Minibinder mutants against a DUF3303 protein

The target was a bacterial DUF3303 domain-containing protein.

Target sequence: MKFIVHWTQSQAGFRDAVDKFRKTGAQVPEGVTLLGRWWGMNGQGFAIVETDDAKAMFESTAEWGEFLTMDVTPAVEDAEAGEVLAKLY

Starting minibinder sequence: SASEARIARTAELLQRMVDTGEPQLLINLQLLYRNFETLLRAFQARPDADSPAVQKNIRDARELMRVTQRHIVEFRRAQRERRARDGGN

In silico complex, binder last:
Amino acid sequence: MKFIVHWTQSQAGFRDAVDKFRKTGAQVPEGVTLLGRWWGMNGQGFAIVETDDAKAMFESTAEWGEFLTMDVTPAVEDAEAGEVLAKLY
Amino acid sequence: SASEARIARTAELLQRMVDTGEPQLLINLQLLYRNFETLLRAFQARPDADSPAVQKNIRDARELMRVTQRHIVEFRRAQRERRARDGGN
Repeated sequence: MKFIVHWTQSQAGFRDAVDKFRKTGAQVPEGVTLLGRWWGMNGQGFAIVETDDAKAMFESTAEWGEFLTMDVTPAVEDAEAGEVLAKLY
Repeated sequence: SASEARIARTAELLQRMVDTGEPQLLINLQLLYRNFETLLRAFQARPDADSPAVQKNIRDARELMRVTQRHIVEFRRAQRERRARDGGN
């Protein structure tokens, strides 16, 4: 499954988040595929990830939860989105 | 098992947030709980949700939500105790 991961930098954790990024490169854990990641120039960012492992996704979001305000949303591509939208509308 | 190790690591990450105790981290814990609920619902909505692999992910997601809720409760307890000591009116 694919997920949109969106974050904003909390003021309290900003320096620690930068330090963690410099030290780790923000590598995703085993079982998660990073499809793309963008940092916004306004202190927010987002990534598209793919995984079928709920625990790996939990660990990934929890690892940054001390420093970032994170939001995770399931995502579908156009074919599946068309099927879902046809059922609702 | 690798599954148990990942759950334990996630719990350790959440415990660090409780131990740090900064007020923003309660908000971050609550958002992590929300994200885990979103992940649970995404796995439940899969066409193959009845498969053993997806059912294991659903069970693991429920376990991690329970773990997260316990840390939210503990955070609130510690916060009340700290405020009672500091706010001795």

All structures and binding outcomes described here were computed, not measured.

The first mutant was Ser3Thr, in helix 1 of the binder, where serine lay against target Lys55. The swap was predicted to be neutral, and the starting design remained the template. Threonine touched the same lysine, so its extra methyl group apparently added little.

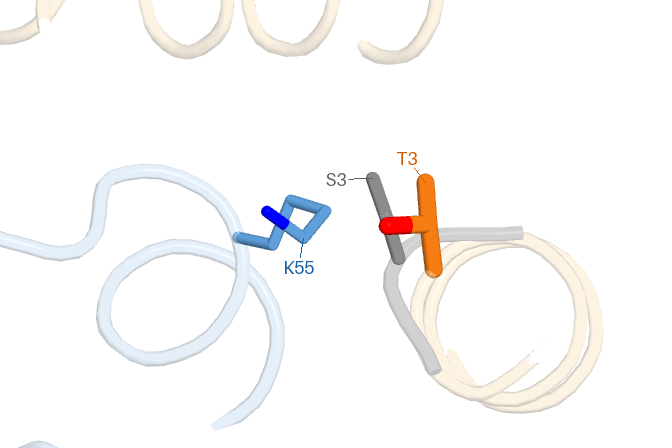
Ser3Thr beside target Lys55, with the old side chain in gray, the new one in orange and the target in blue. These views use one predicted model apiece and draw its polar contacts as dashes; the description keeps to bonds found in a majority of the models.

Asn57Ser changed a helix 3 residue that hydrogen-bonded to the backbone of target Asp52 and Ala54 and rested on Ala54. The calculation disfavored it. No reliable bound structure emerged, but serine was probably too short to reach the backbone groups that the asparagine amide had engaged.

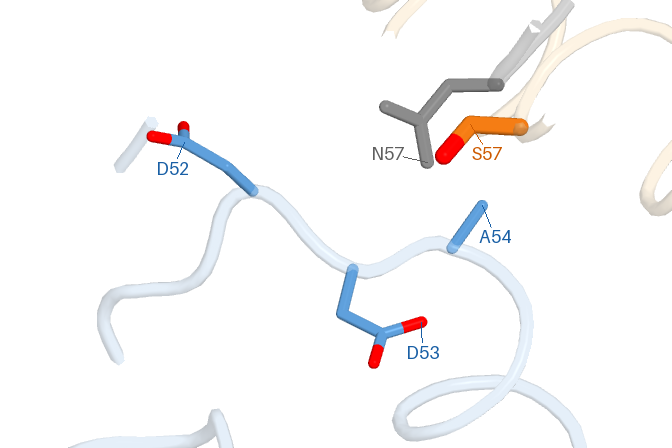
Asn57Ser with target Asp52, Asp53 and Ala54.

Met17Gln replaced a helix 1 methionine that covered target Gly65 and Glu66. The predicted effect was negative. The binder could not be placed with confidence, leaving the new contacts unknown. Glutamine is similar in length, which suggested that the nonpolar character of methionine mattered.

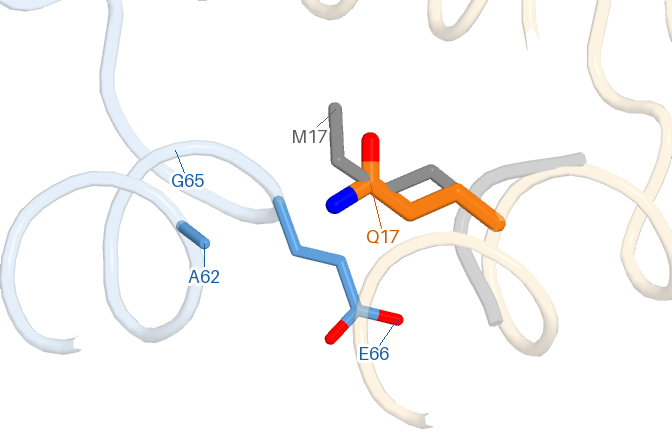
Met17Gln with target Ala62, Gly65 and Glu66.

Thr10Ile altered a helix 1 threonine that only grazed target Phe58, Glu59 and Ala62. The modelled interface improved, and this mutant became the template. Isoleucine packed against Phe58 and Glu59, probably filling a loose spot with nonpolar surface. That seemed to outweigh the loss of binder Ser3's contact with target Lys55 and binder Thr20's hydrogen bond to target Glu66.

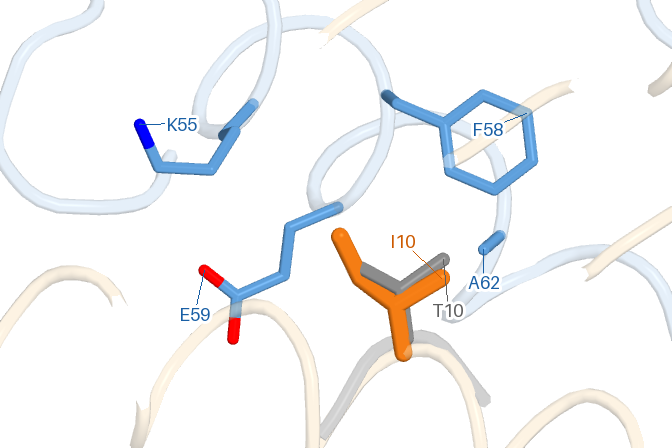
Thr10Ile with target Lys55, Phe58, Glu59 and Ala62.

Arg16Asn removed the helix 1 arginine that formed a salt bridge with target Glu66. The prediction was essentially unchanged, and the template kept arginine. Asparagine hardly reached Glu66, but binder Thr20 regained its hydrogen bond to that glutamate. Either this compensated or the salt bridge had contributed little.

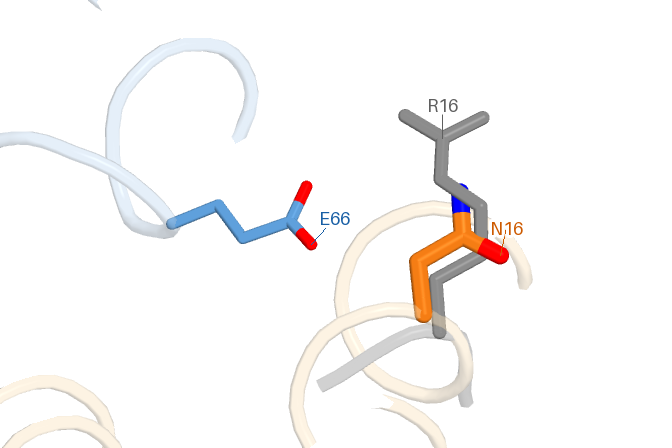
Arg16Asn beside target Glu66.

Arg16Lys put a different positive side chain at the same salt bridge. This too was predicted to be neutral and was not kept. Lysine lay along target Glu66 and preserved the charge pair, while the hydrogen bond from binder Thr20 returned. The two basic residues appeared interchangeable here.

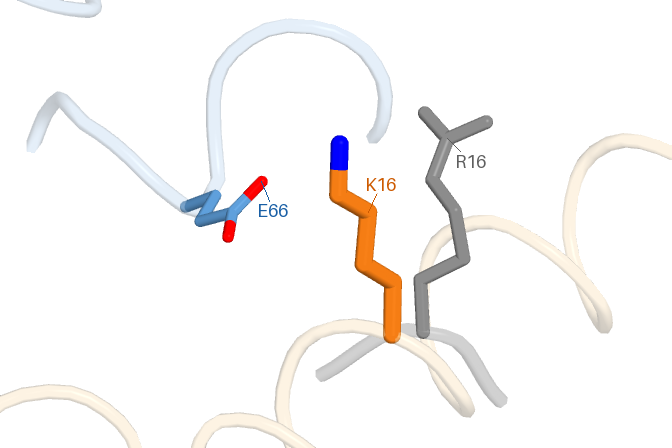
Arg16Lys beside target Glu66.

Arg16Glu + Leu25Tyr changed both the arginine paired with target Glu66 and a helix 2 leucine that leaned on the same residue. The modelled interface deteriorated. Tyrosine maintained the packing, but the new glutamate brought a negative charge close to Glu66. Repulsion was a plausible cause, although the bulk of tyrosine could also have contributed.

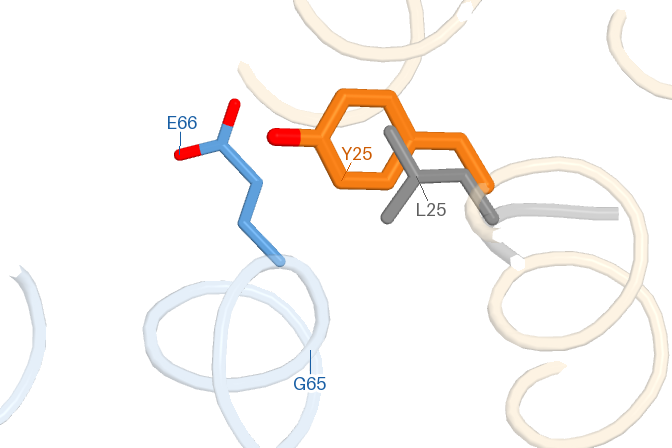
The Leu25Tyr swap with target Gly65 and Glu66.

Arg6Ala + Arg46Ala truncated two binder arginines. Arg6, in helix 1, formed salt bridges with target Asp53 and Glu59, hydrogen-bonded to the backbone of Glu30, and lay across Lys55, Ala56 and Glu59. Arg46, in a loop, touched target Met1 and paired with Asp52. The combination was predicted to be strongly deleterious. It gave no dependable model of the complex. Lost pairing with the acidic target surface was a likely reason, but this mutant could not separate the two swaps.

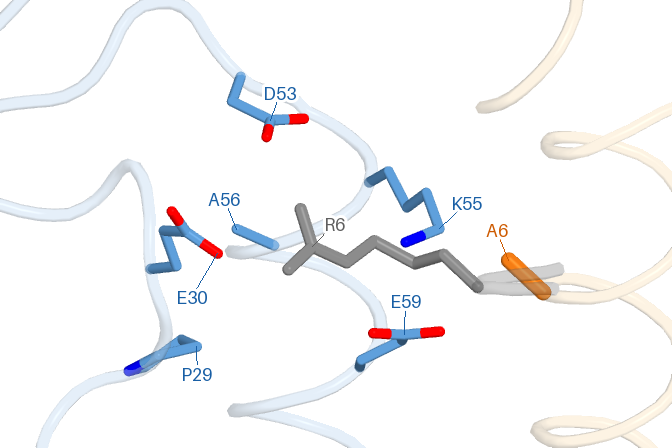
The Arg6Ala swap with target Pro29, Glu30, Asp53, Lys55, Ala56 and Glu59.

Leu31Ala + Thr68Val combined a swap in helix 2, where leucine rested on target Thr69, with one in helix 3, where threonine had no consistent target contact. The calculation favored the pair, and both entered the template. Binder Ala31 only brushed target Thr69 and Met70, and binder Val68 just reached target Phe58. Elsewhere, binder Gln24 gained a hydrogen bond to target Thr69, binder Asn28 gained one to the backbone of target Leu68, and binder Arg16 settled against target Glu66. The smaller residue at position 31 may have let helix 2 approach the target strand, while valine may have suited the nonpolar patch. Neither swap could be credited alone.

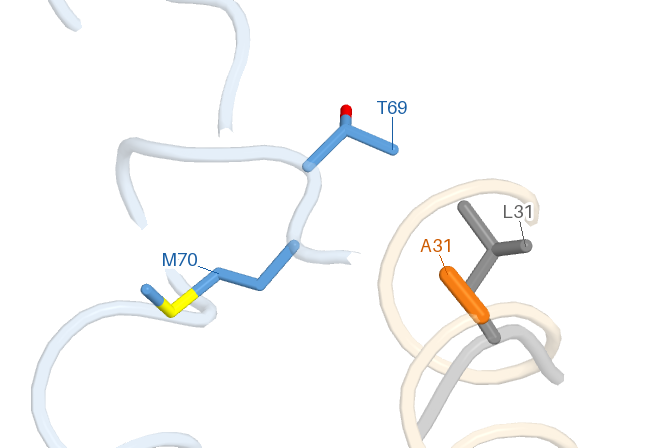
The Leu31Ala swap with target Thr69 and Met70.

Asn28Lys replaced the helix 2 asparagine that now hydrogen-bonded to the backbone of target Gly65 and Leu68 and both bonded to and touched Thr69. Its predicted effect was negative. Lysine instead hydrogen-bonded to target Ser10 and lay against Glu66 and Leu68, and binder Gln24 lost its bond to target Thr69. A compact amide can both donate and accept hydrogen bonds, a role that the long, donor-only lysine probably could not fill.

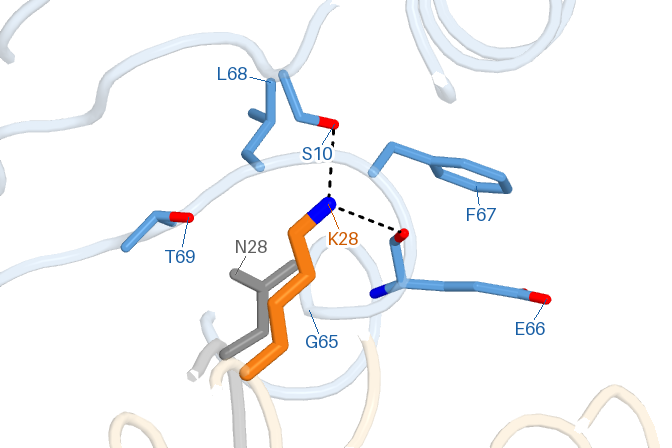
Asn28Lys with target Ser10, Gly65, Glu66, Phe67, Leu68 and Thr69.

Phe36Ala removed a helix 2 aromatic ring that sat against target Phe58. The modelled interface improved greatly, and the swap was carried forward. Alanine still touched Phe58, and binder Leu32 now reached it too, although binder Thr38 lost contact with target Pro74 and binder Ala42 with target Met1. The ring had probably crowded Phe58 and kept neighboring side chains from closing around it. A residue can make a reasonable-looking contact and still be too large for its site.

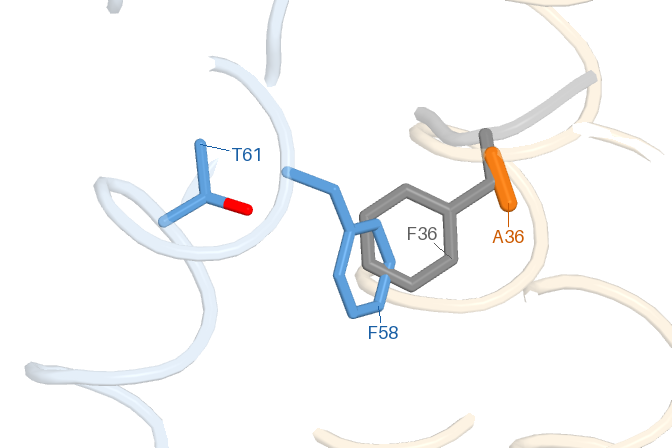
Phe36Ala with target Phe58 and Thr61.

Leu25Ala shortened the helix 2 leucine lying on target Glu66. The calculation neither favored nor disfavored it, so leucine stayed. Alanine made no lasting contact with the target, suggesting that this packing against a charged side chain had been worth little.

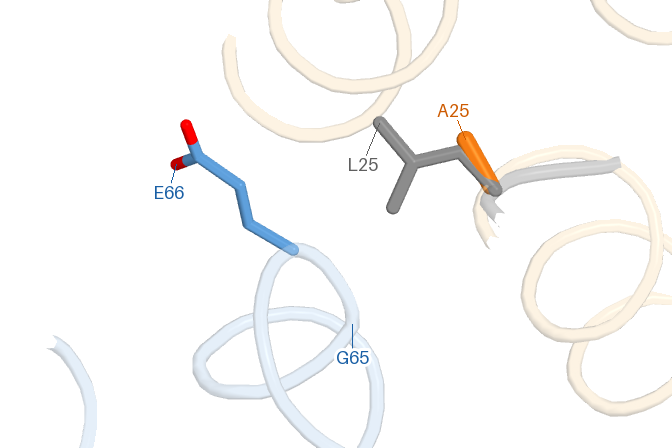
Leu25Ala with target Gly65 and Glu66.

Thr38Phe + Phe43Tyr changed two helix 2 residues: the threonine touched target Val72, and the phenylalanine covered target Met1, Asp52 and Ala54. Together they were predicted to be deleterious. The new Phe38 scarcely met target Val72. Binder Tyr43 stayed on target Met1 and Ala54 and hydrogen-bonded to the Asp52 backbone. Binder Ala42 regained target Met1, but binder Arg46 lost its salt bridge to target Asp52. A poorly fitting ring at position 38 or the added hydroxyl at 43 could have been responsible.

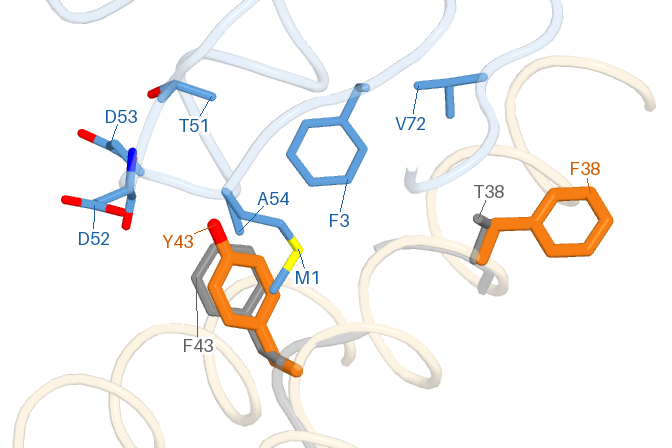
Thr38Phe + Phe43Tyr with target Met1, Phe3, Thr51, Asp52, Asp53, Ala54 and Val72.

Arg46Ala, this time alone, removed the loop arginine that touched target Met1 and paired with Asp52. The predicted effect was negligible, and the template was unchanged. Alanine only skimmed Met1, and a backbone hydrogen bond appeared between binder Ser3 and target Lys55. The result pointed to Arg6Ala as the main cost in the earlier double mutant, with the caveat that the template had changed in between.

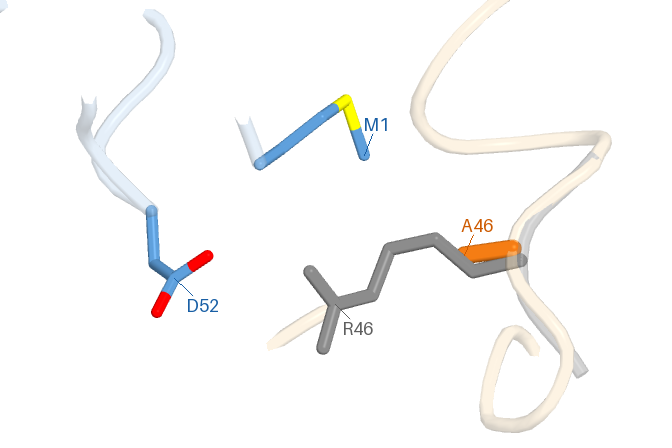
Arg46Ala with target Met1 and Asp52.

Arg16His returned to the helix 1 arginine, which in this template both lay against target Glu66 and formed a salt bridge with it. The modelled interface held level, and the swap was not adopted. Histidine touched and hydrogen-bonded to Glu66, while binder Met17 lost contact with that residue. A full charge pair again seemed unnecessary.

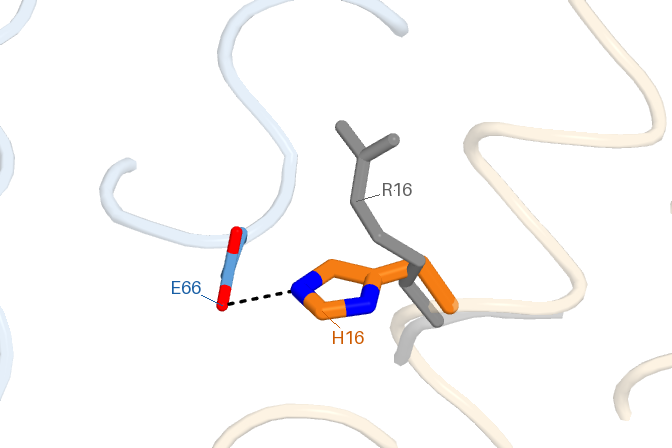
Arg16His beside target Glu66.

Arg16Lys was repeated on the current template, replacing the same partner of target Glu66. Once more it was predicted to be neutral, and arginine stayed. Lysine retained both the packing and the salt bridge, which probably explained the result, and binder Ala42 regained contact with target Met1.

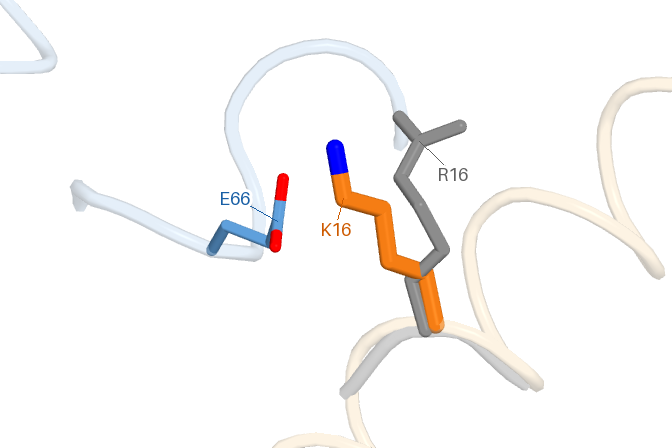
Arg16Lys and the neighboring target Glu66.

The best design overall was the template carrying Thr10Ile + Leu31Ala + Phe36Ala + Thr68Val. The calculation strongly favored it over the start, and its interface was modelled with confidence.

Final sequence: SASEARIARIAELLQRMVDTGEPQLLINLQALYRNAETLLRAFQARPDADSPAVQKNIRDARELMRVVQRHIVEFRRAQRERRARDGGN

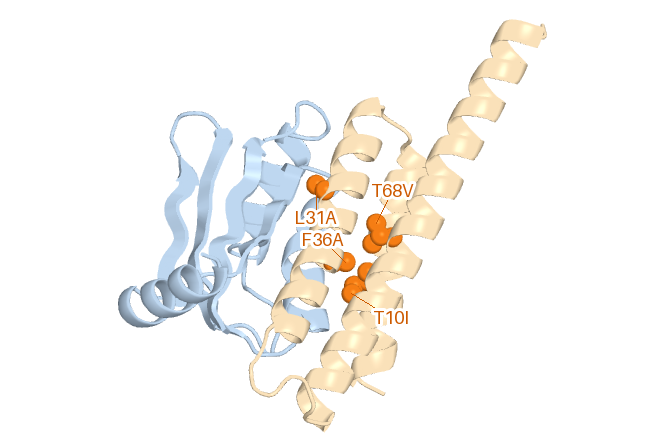
The whole final complex, with the target in pale blue, the binder in pale orange and the side chains that differ from the start as orange spheres.

Taken together, the predictions favored a close but uncrowded nonpolar fit around target Phe58, supplied by binder Ile10, Leu32, Ala36, Leu64 and Val68, with Leu39 extending it to target Phe3 and Met57. The clearest preferences were for isoleucine over threonine at position 10 and for alanine over phenylalanine at 36. Alanine at 31 and valine at 68 were tested and favored only as a pair. Near target Gly65, binder position 17 did better with nonpolar methionine than with glutamine.

Around that patch, the predictions favored asparagines able to hydrogen-bond to the target backbone: binder Asn28 at target Gly65 and Leu68, and binder Asn57 at target Asp52 and Ala54. Binder Asn35 made similar bonds to target Met70 and Val72 but was never varied. Of the charged binder residues tested, Arg6, reaching target Asp53 and Glu59, appeared the most important, whereas the salt bridges from positions 16 and 46 and the packing from 25 were individually dispensable. The calculations argued against an aromatic ring at 36, serine at 57 and lysine at 28. With less certainty, because the swaps came in pairs, they also argued against an acid facing target Glu66 and against larger aromatic side chains at binder positions 25, 38 and 43.